Shaping a minibinder for a Pseudomonas NUDIX protein

The surface this binder covers is centred on the exposed edge of a beta strand, rich in aromatic side chains and flanked by helices that offer both nonpolar and charged patches. It belongs to a NUDIX domain-containing protein from an unclassified Pseudomonas. All structures and binding outcomes here are computed predictions, not measurements.

The target sequence is: MTASNAGLRKSPSKKHRATIIFLRGGKILFVRKRHAKWNLPGGRVEEDETPVKAAYREMTEETGITLGHVFYISEYKHDDVIHRLFESTISLPKGPQPRNEIVECRWLTLQELKGSNVNSSGRPLLKRWMDDAA

The starting binder, 68 residues long, is: MRLEELTSPRELARYALEHGTPEDRAAAQEFLDEAASSPDPDRPRPDEQPVFEPDGSLHFRKRPPILR

Predicted structure:
């Protein structure tokens, strides 16, 4: 049975998001949409797309950065989202530029994050990323 | 099993045992041996982790120390 729009409006209970910790000089790159909190770069993994391809695509779309190699760190479930957490320090020699829905990019130390208005998933993801928290 | 269906470092390590270079197989086996004795088998490790190149190829390599 194909319920019309009712079946299509009932999204799957879980979504996959590629989420990137991009590091340079002791700082982590954050992005922000208009009227929103700071978040790690990333986005939804699309149909017919692997999580790592989504990481490369979202980083370029949001910041213009073309990543080099990326480490896959972990899977982290938060609410109805499965984060595929990636780490990278390598890109082509160009700085981030806010693109598409991103209005600002900012480099933040862990200390500066304590005073920053960060999306609710951000701090738990950073904790999972740091090995002395395990 | 297809690479894009893999969800954990242990699954990626098992994939690398089948499809990796001799170096990647050795690193993946070491990862799996350590995981078998760990209370959190998929915990991020400072040594060997899955790494992807821009072309999508998978390897196992040591993470550089980044923040401390």
């Amino acid at each position: 049975m194909t319920a019309s729009n009712a079946g299509l409006r009932k999204s799957p209970s879980k979504k996959h998001r590629a989420t990137i910790i991009f590091l340079r000089g002791g700082k982590i790159l954050f992005v922000r949409k208009r009227h929103a909190k700071w978040n790690l770069p990333g986005g939804r993994v699309e149909e017919d797309e692997t999580p790592v391809k989504a990481a490369y695509r979202e980083m370029t779309e949001e910041t213009g950065i073309t990543l080099g190699h990326v480490f896959y760190i972990s899977e982290y479930k938060h609410d109805d989202v499965i984060h595929r957490l990636f780490e990278s320090t390598i890109s082509l020699p160009k700085g981030p530029q806010p693109r598409n829905e991103i209005v600002e990019c900012r480099w933040l130390t862990l200390q500066e994050l304590k005073g920053s208005n960060v999306n609710s998933s951000g701090r738990p993801l950073l904790k999972r990323w740091m090995d002395d928290a395990a | 099993m297809r690479l894009e269906e893999l969800t954990s470092p242990r699954e990626l390590a098992r994939y690398a045992l089948e499809h990796g270079t001799p170096e990647d197989r050795a690193a993946a086996q070491e990862f799996l041996d350590e995981a078998a004795s760990s209370p959190d088998p998929d915990r991020p490790r400072p040594d060997e982790q899955p790494v992807f190149e821009p072309d999508g190829s998978l390897h196992f390599r040591k993470r550089p120390p980044i923040l401390r």

In the starting model, the binder's first strand pairs with that edge through backbone hydrogen bonds, from Pro50 to target Tyr72 and from Phe52 to target Val70. The binder's first helix also meets target Tyr72, while its tail runs from target Phe71 and Glu87 to Leu23 and Trp129. Each candidate is made from the best design so far and compared with it.

What happens with P50S and E53A in the binder's first strand? Pro50 makes the backbone bond to target Tyr72, and Glu53 only grazes target Tyr56 and His69. The candidate is a much poorer predicted binder, and it cannot be placed reliably on the target. Serine could make the same backbone bond, so proline's rigidity may matter, though the loss of Glu53 could equally be responsible.

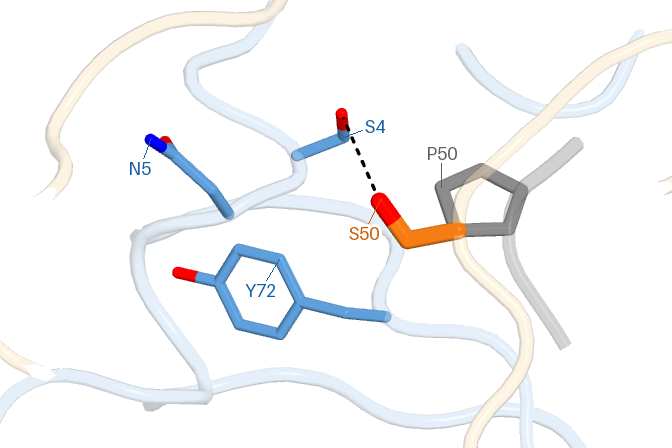
P50S is shown with target Ser4, Asn5 and Tyr72, with the old side chain in gray, the new one in orange and target residues in blue. Each close-up shows one of several predicted models, with close polar atoms joined by dashes; the discussion ignores those that don't recur across predictions.

How does the binder fare with R43H, F52L and R61V? Arg43, in a loop, brushes target Arg128, Asp131 and Ala134. Phe52 rests against target Val52 and Tyr72, and Arg61, in the second strand, against target Phe71. The result is a far poorer predicted binder with no dependable docking position. Shortening two packing side chains may leave gaps, but the three changes cannot be judged separately here.

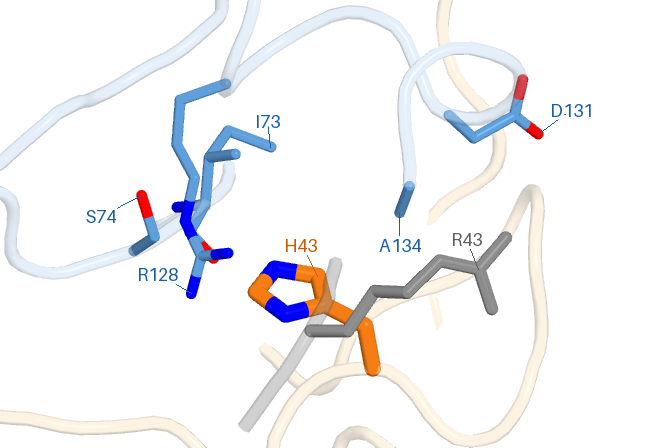
R43H is laid onto the earlier design's pose, near target Arg128, Asp131 and Ala134.

What does V51H do alone? Val51 sits in the pairing strand, against target His69 and Phe71. This one change makes a much poorer predicted binder, whose position on the target is uncertain. Valine is compact, nonpolar and well suited to strands, and the larger, more polar histidine probably fits badly beside the two target rings.

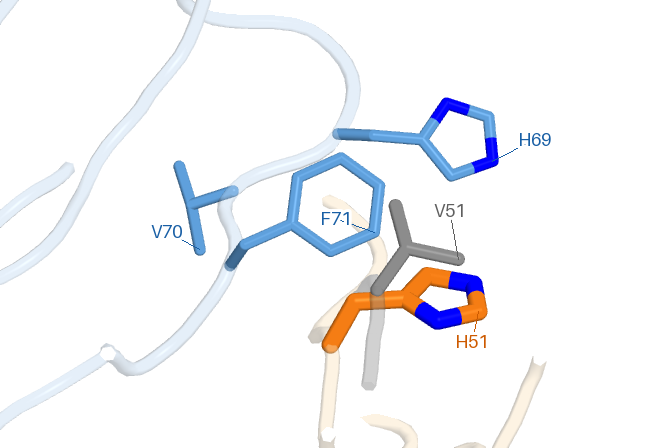
V51H is shown beside target His69, Val70 and Phe71.

What comes of R61L with R63Y? Both binder arginines lie against target Phe71, and Arg63, in the tail, also touches target Ile73 and forms a salt bridge with Glu87. The pair gives a far poorer predicted binder, and no convincing complex emerges. Tyrosine cannot supply a positive charge for target Glu87, a plausible cause, although Leu61 may contribute.

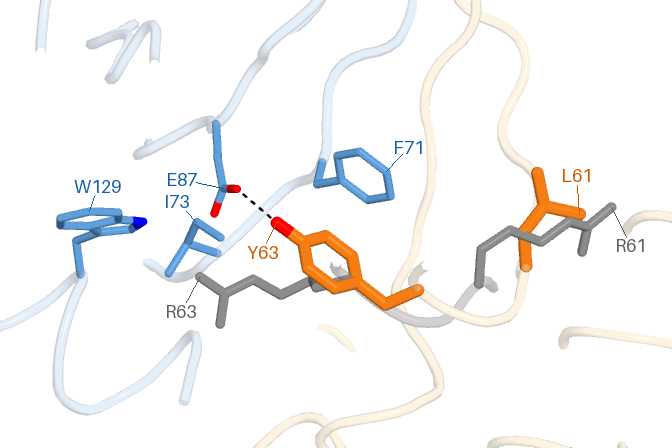
R63Y and R61L appear with target Phe71, Ile73, Glu87 and Trp129.

How do D40W, E53M and P54S affect the design? Asp40, in a binder loop, forms a salt bridge with target Arg128. Glu53 lightly touches target Tyr56 and His69, and Pro54, just past the strand, leans on target Tyr56 and Gly68. This candidate is a poorer predicted binder, with no settled placement. It removes a charge pair and puts a small polar residue at a packing position, either of which might explain the decline.

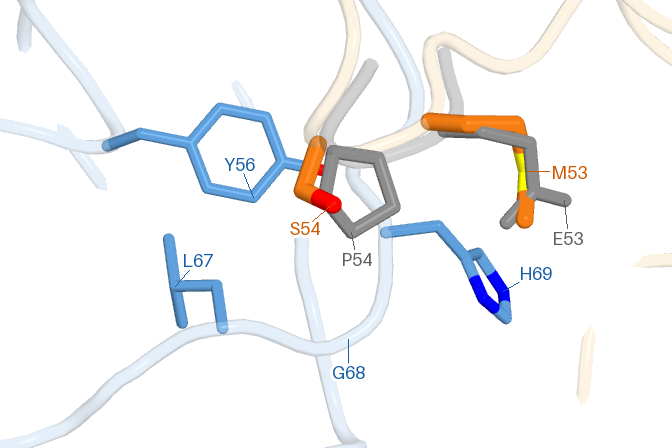
P54S and E53M are shown with target Tyr56, Leu67, Gly68 and His69.

What follows from E4T, E18R and E53R? Binder Glu4 lies on target Thr50, Glu18 in the first helix has no lasting target contact, and Glu53 skims target Tyr56 and His69. Together they yield a much poorer predicted binder that cannot be docked with confidence. Removing three acids and adding two arginines shifts the charge sharply, which may disturb the binder's fold or its approach to the target.

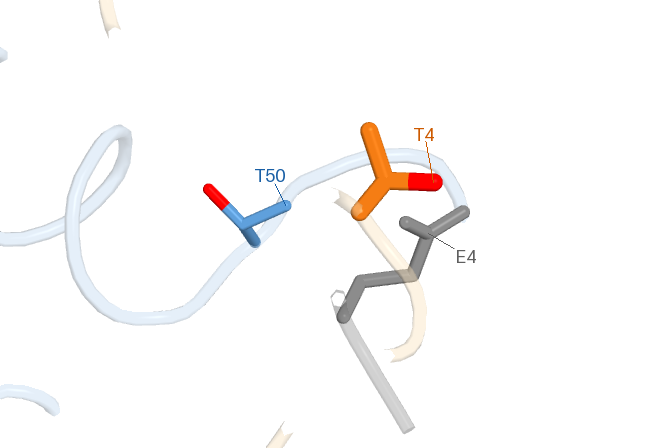
E4T is shown next to target Thr50.

What about L12R with E53Y? Leu12, in the binder's first helix, presses on target Tyr72, while Glu53 sits at the fringe of target Tyr56 and His69. The candidate is a far poorer predicted binder, and its bound arrangement is unresolved. A charged side chain may be a poor substitute for leucine's nonpolar contact. Every candidate that replaces Glu53 has lost ground, but always with other changes, so its own role stays open.

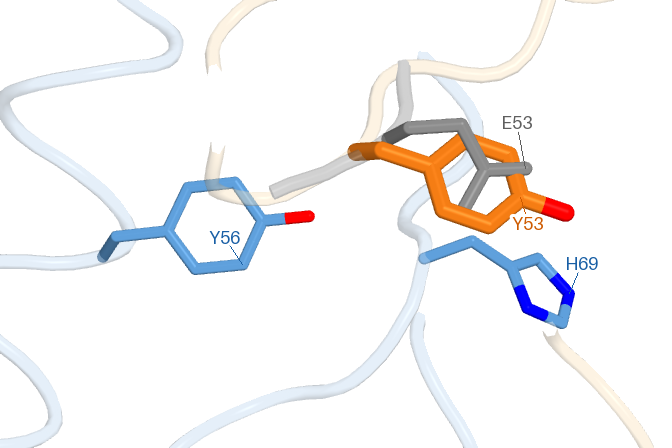
E53Y appears beside target Tyr56 and His69.

What is the effect of L6A? Leu6 lies in the binder's opening loop and makes no consistent contact with the target. The candidate is a better predicted binder and becomes the best design so far. Ala6 makes no consistent contact either, so the contacts do not explain the gain.

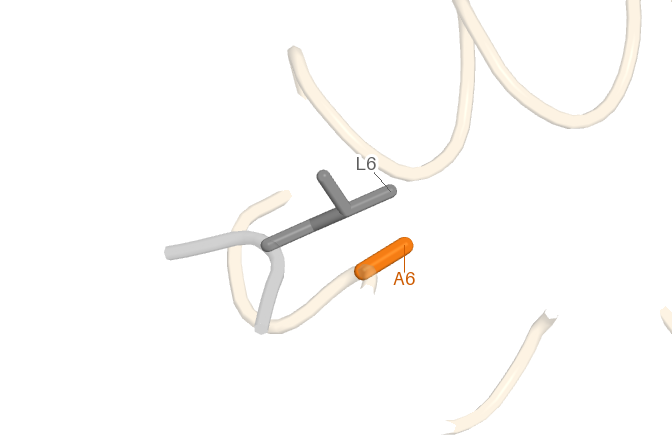
L6A is shown, with no target residue near enough to draw.

With Ala6 kept, what do L12E, Q49I and P54Q bring? Binder Leu12 rests on target Tyr72, Gln49 in the first strand now just reaches target Phe71, and Pro54 meets target Tyr56 and Gly68. They produce a much poorer predicted binder with no reliable position on the target. Two nonpolar packing residues become charged or polar, which probably suits the target's tyrosine rings less well, though no change is tested alone.

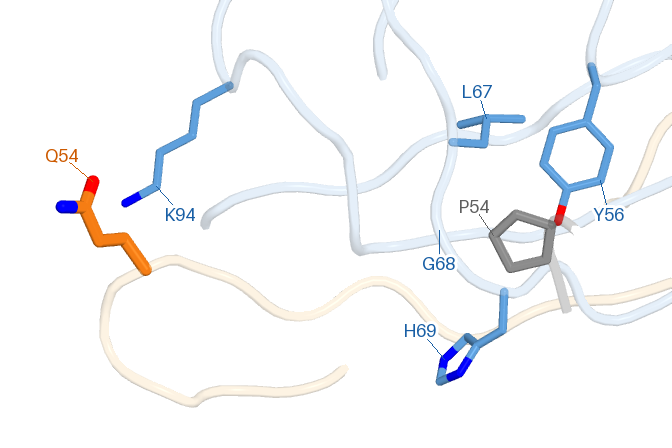
P54Q is laid onto the earlier design's pose, near target Tyr56, Gly68 and His69.

How does the combination of L12M, E30R and I66V fare? Binder Leu12 touches target Tyr72, Glu30 in the second helix has no stable target contact, and Ile66 in the tail now lies against target Trp129. This is a far better predicted binder, and all three changes are carried forward.

Met12 keeps the contact with target Tyr72, Arg30 still finds no steady partner on the target, and Val66 meets target Leu23 as well as Trp129. Elsewhere, Ala6 gains a backbone hydrogen bond to target Arg84, Phe52 reaches target Phe86, and binder Leu67 touches target Gly26. Modest reshaping of nonpolar side chains may let the whole binder seat more closely, but the credit belongs to the set.

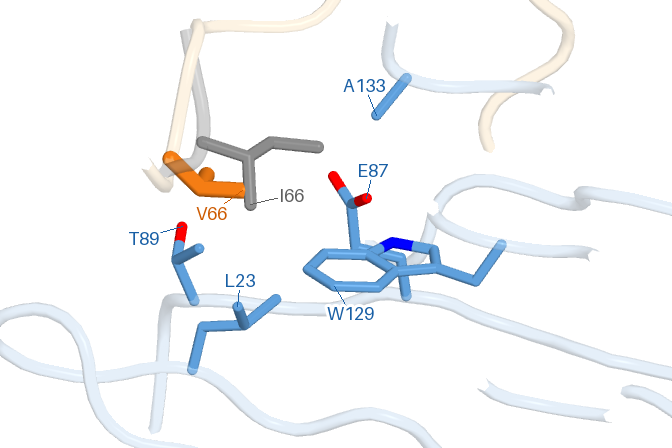
I66V is shown among target Leu23, Glu87, Thr89, Trp129 and Ala133.

What does F52M do by itself? The binder's Phe52 now fits against target Val52, Tyr72 and Phe86, with backbone bonds to target Val70 and Tyr56. The change gives a much poorer predicted binder. Met52 holds on to only target Val52 and Val70. Binder Val51 and Arg61 gain contacts, but Pro50 loses its backbone bond to target Tyr72, and Thr7 and Arg45 lose their packing against target Arg84 and Asp132, respectively. The ring appears to brace the interface well beyond its own pocket.

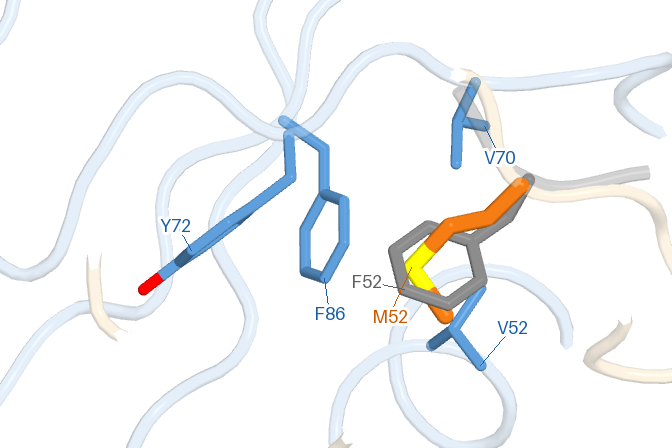
F52M appears with target Val52, Val70, Tyr72 and Phe86.

What happens when two loop prolines are replaced, in P44A and P54I? Binder Pro44 has no persistent target contact at this stage, and Pro54 sits against target Tyr56 and Gly68. The outcome is a better predicted binder, which takes over as the best design so far.

Ile54 lies against target Tyr56 and adds a backbone hydrogen bond to it. Binder Arg43 gains a salt bridge with target Asp132, despite nearing the like-charged Arg128, and Arg45 bonds to the backbone of target Ile73, while Gln49 loses its packing against target Phe71. Replacing proline frees the backbone and restores an amide hydrogen, which may help either loop settle.

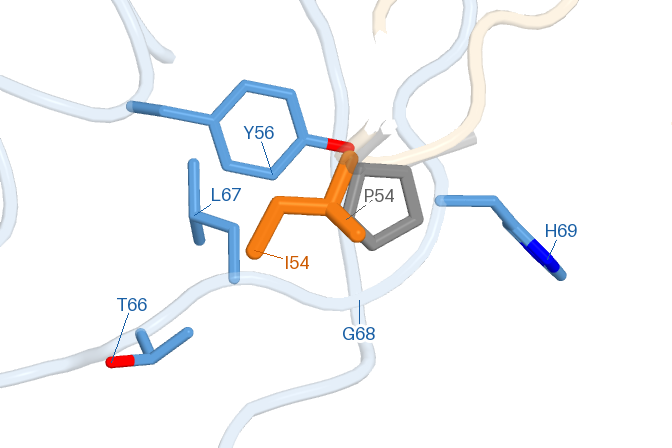
P54I is shown with target Tyr56, Thr66, Leu67, Gly68 and His69.

How does the design respond to T7S and R63E? Thr7, in the binder's opening loop, has a backbone bond to target Tyr72 and rests on target Arg84. Arg63 lies along target Phe71, forms its salt bridge with Glu87, and both touches Ala133 and bonds to its backbone. The candidate is a far poorer predicted binder.

The binder shifts on the target, leaving Ser7 in faint contact with the old partners and Glu63 with no steady partner. Gln49 regains target Phe71, but Arg45 loses its bond to target Ile73 and Val66 leaves target Trp129. Repulsion between Glu63 and target Glu87 is a likely cause, and losing threonine's methyl group may add to it.

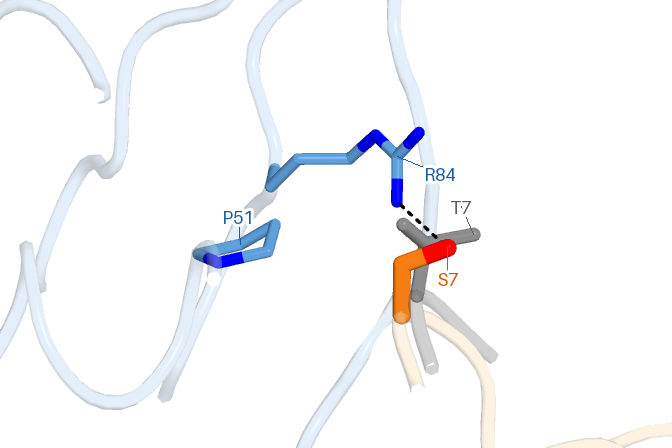
T7S is shown near target Pro51 and Arg84, with the old binder laid onto the new pose.

What results from F52Y with R63Q? Binder Phe52 contacts target Val52, Tyr72 and Phe86, and Arg63 contacts target Phe71, Glu87 and Ala133. The two changes make a much poorer predicted binder. Tyr52 keeps the strand bond and touches target Val52, Val70 and Phe86, but no longer Tyr72. Gln63 stays on target Phe71, yet loses Ala133 and offers Glu87 only a hydrogen bond. Again Gln49 gains target Phe71 and Arg45 loses its bond to target Ile73. The added hydroxyl, the missing charge or both may be responsible.

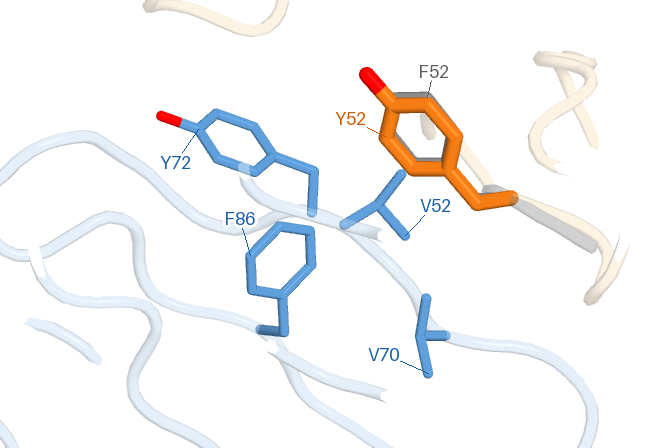
F52Y is shown among target Val52, Val70, Tyr72 and Phe86.

What does F52L do without other changes? Binder Phe52 sits among target Val52, Tyr72 and Phe86 while pairing with Val70. The leucine version is a far poorer predicted binder. Like methionine, it keeps only the contact with target Val52 and the bond to Val70. Binder Val51 and Arg61 pick up contacts, but Thr7 comes off target Arg84 and Pro50 loses its bond to target Tyr72. Being nonpolar seems insufficient here, probably because spanning the pocket takes a broad, flat ring.

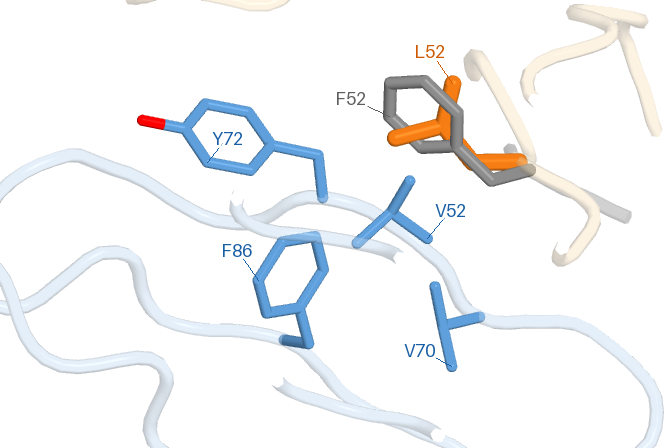
F52L appears beside target Val52, Val70, Tyr72 and Phe86.

What is the result of P9F, R43Y and R45S? Pro9, in the binder's first helix, touches target Tyr72. Arg43 forms salt bridges with target Asp131 and Asp132, while Arg45 forms one with Asp132 and bonds to the backbones of target Ile73 and Asp132. Both lie near target Arg128. This candidate is a much poorer predicted binder, with no trustworthy bound position. Losing the salt bridges probably outweighs any relief from like charge, though the bulkier Phe9 may also interfere.

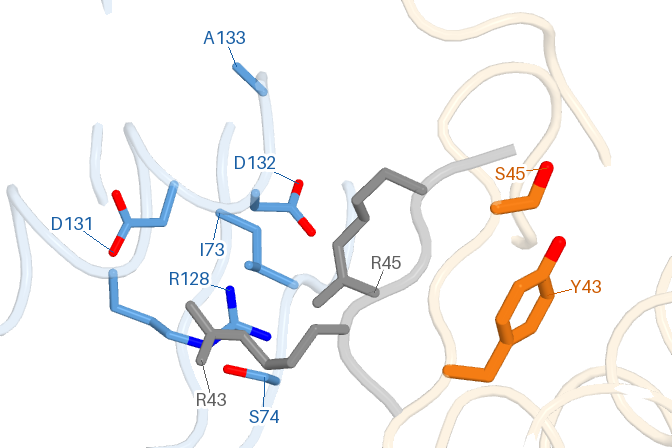
R45S and R43Y are shown with target Ile73, Arg128, Asp131 and Asp132.

The best design overall carries L6A, L12M, E30R, P44A, P54I and I66V. It is a far better predicted binder than the start, and its interface is modelled with confidence.

Its sequence is: MRLEEATSPREMARYALEHGTPEDRAAAQRFLDEAASSPDPDRARPDEQPVFEIDGSLHFRKRPPVLR

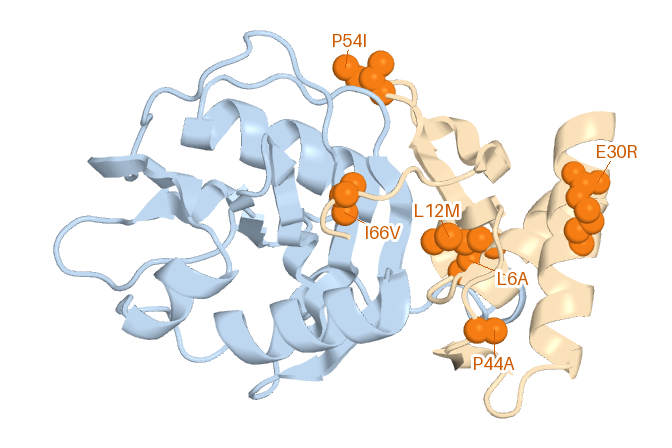
The whole final complex is shown with the target in pale blue, the binder in pale orange and the side chains that differ from the start as orange spheres.

What, then, does this target want from a binder? The predictions favor a short strand paired with target Val70 and Tyr72. The clearest evidence, from single changes, supports a compact valine at binder position 51, against target His69 and Phe71, and a phenylalanine at 52, spanning target Val52, Tyr72 and Phe86. Histidine at 51 and methionine or leucine at 52 are best avoided.

The other preferences rest on combined changes and are less certain. The predictions favor nonpolar side chains around the strand: binder Met12 on target Tyr72, Ile54 on target Tyr56, and Val66 on target Leu23 and Trp129. They also favor arginines facing the target's acids, with Arg63 at Glu87 and the Arg43 and Arg45 loop at Asp131 and Asp132. They suggest keeping binder Thr7, Pro9, Pro50 and Glu53, and avoiding charge at position 12, tyrosine at 52, polar side chains at 54 and the loss of positive charge at 63.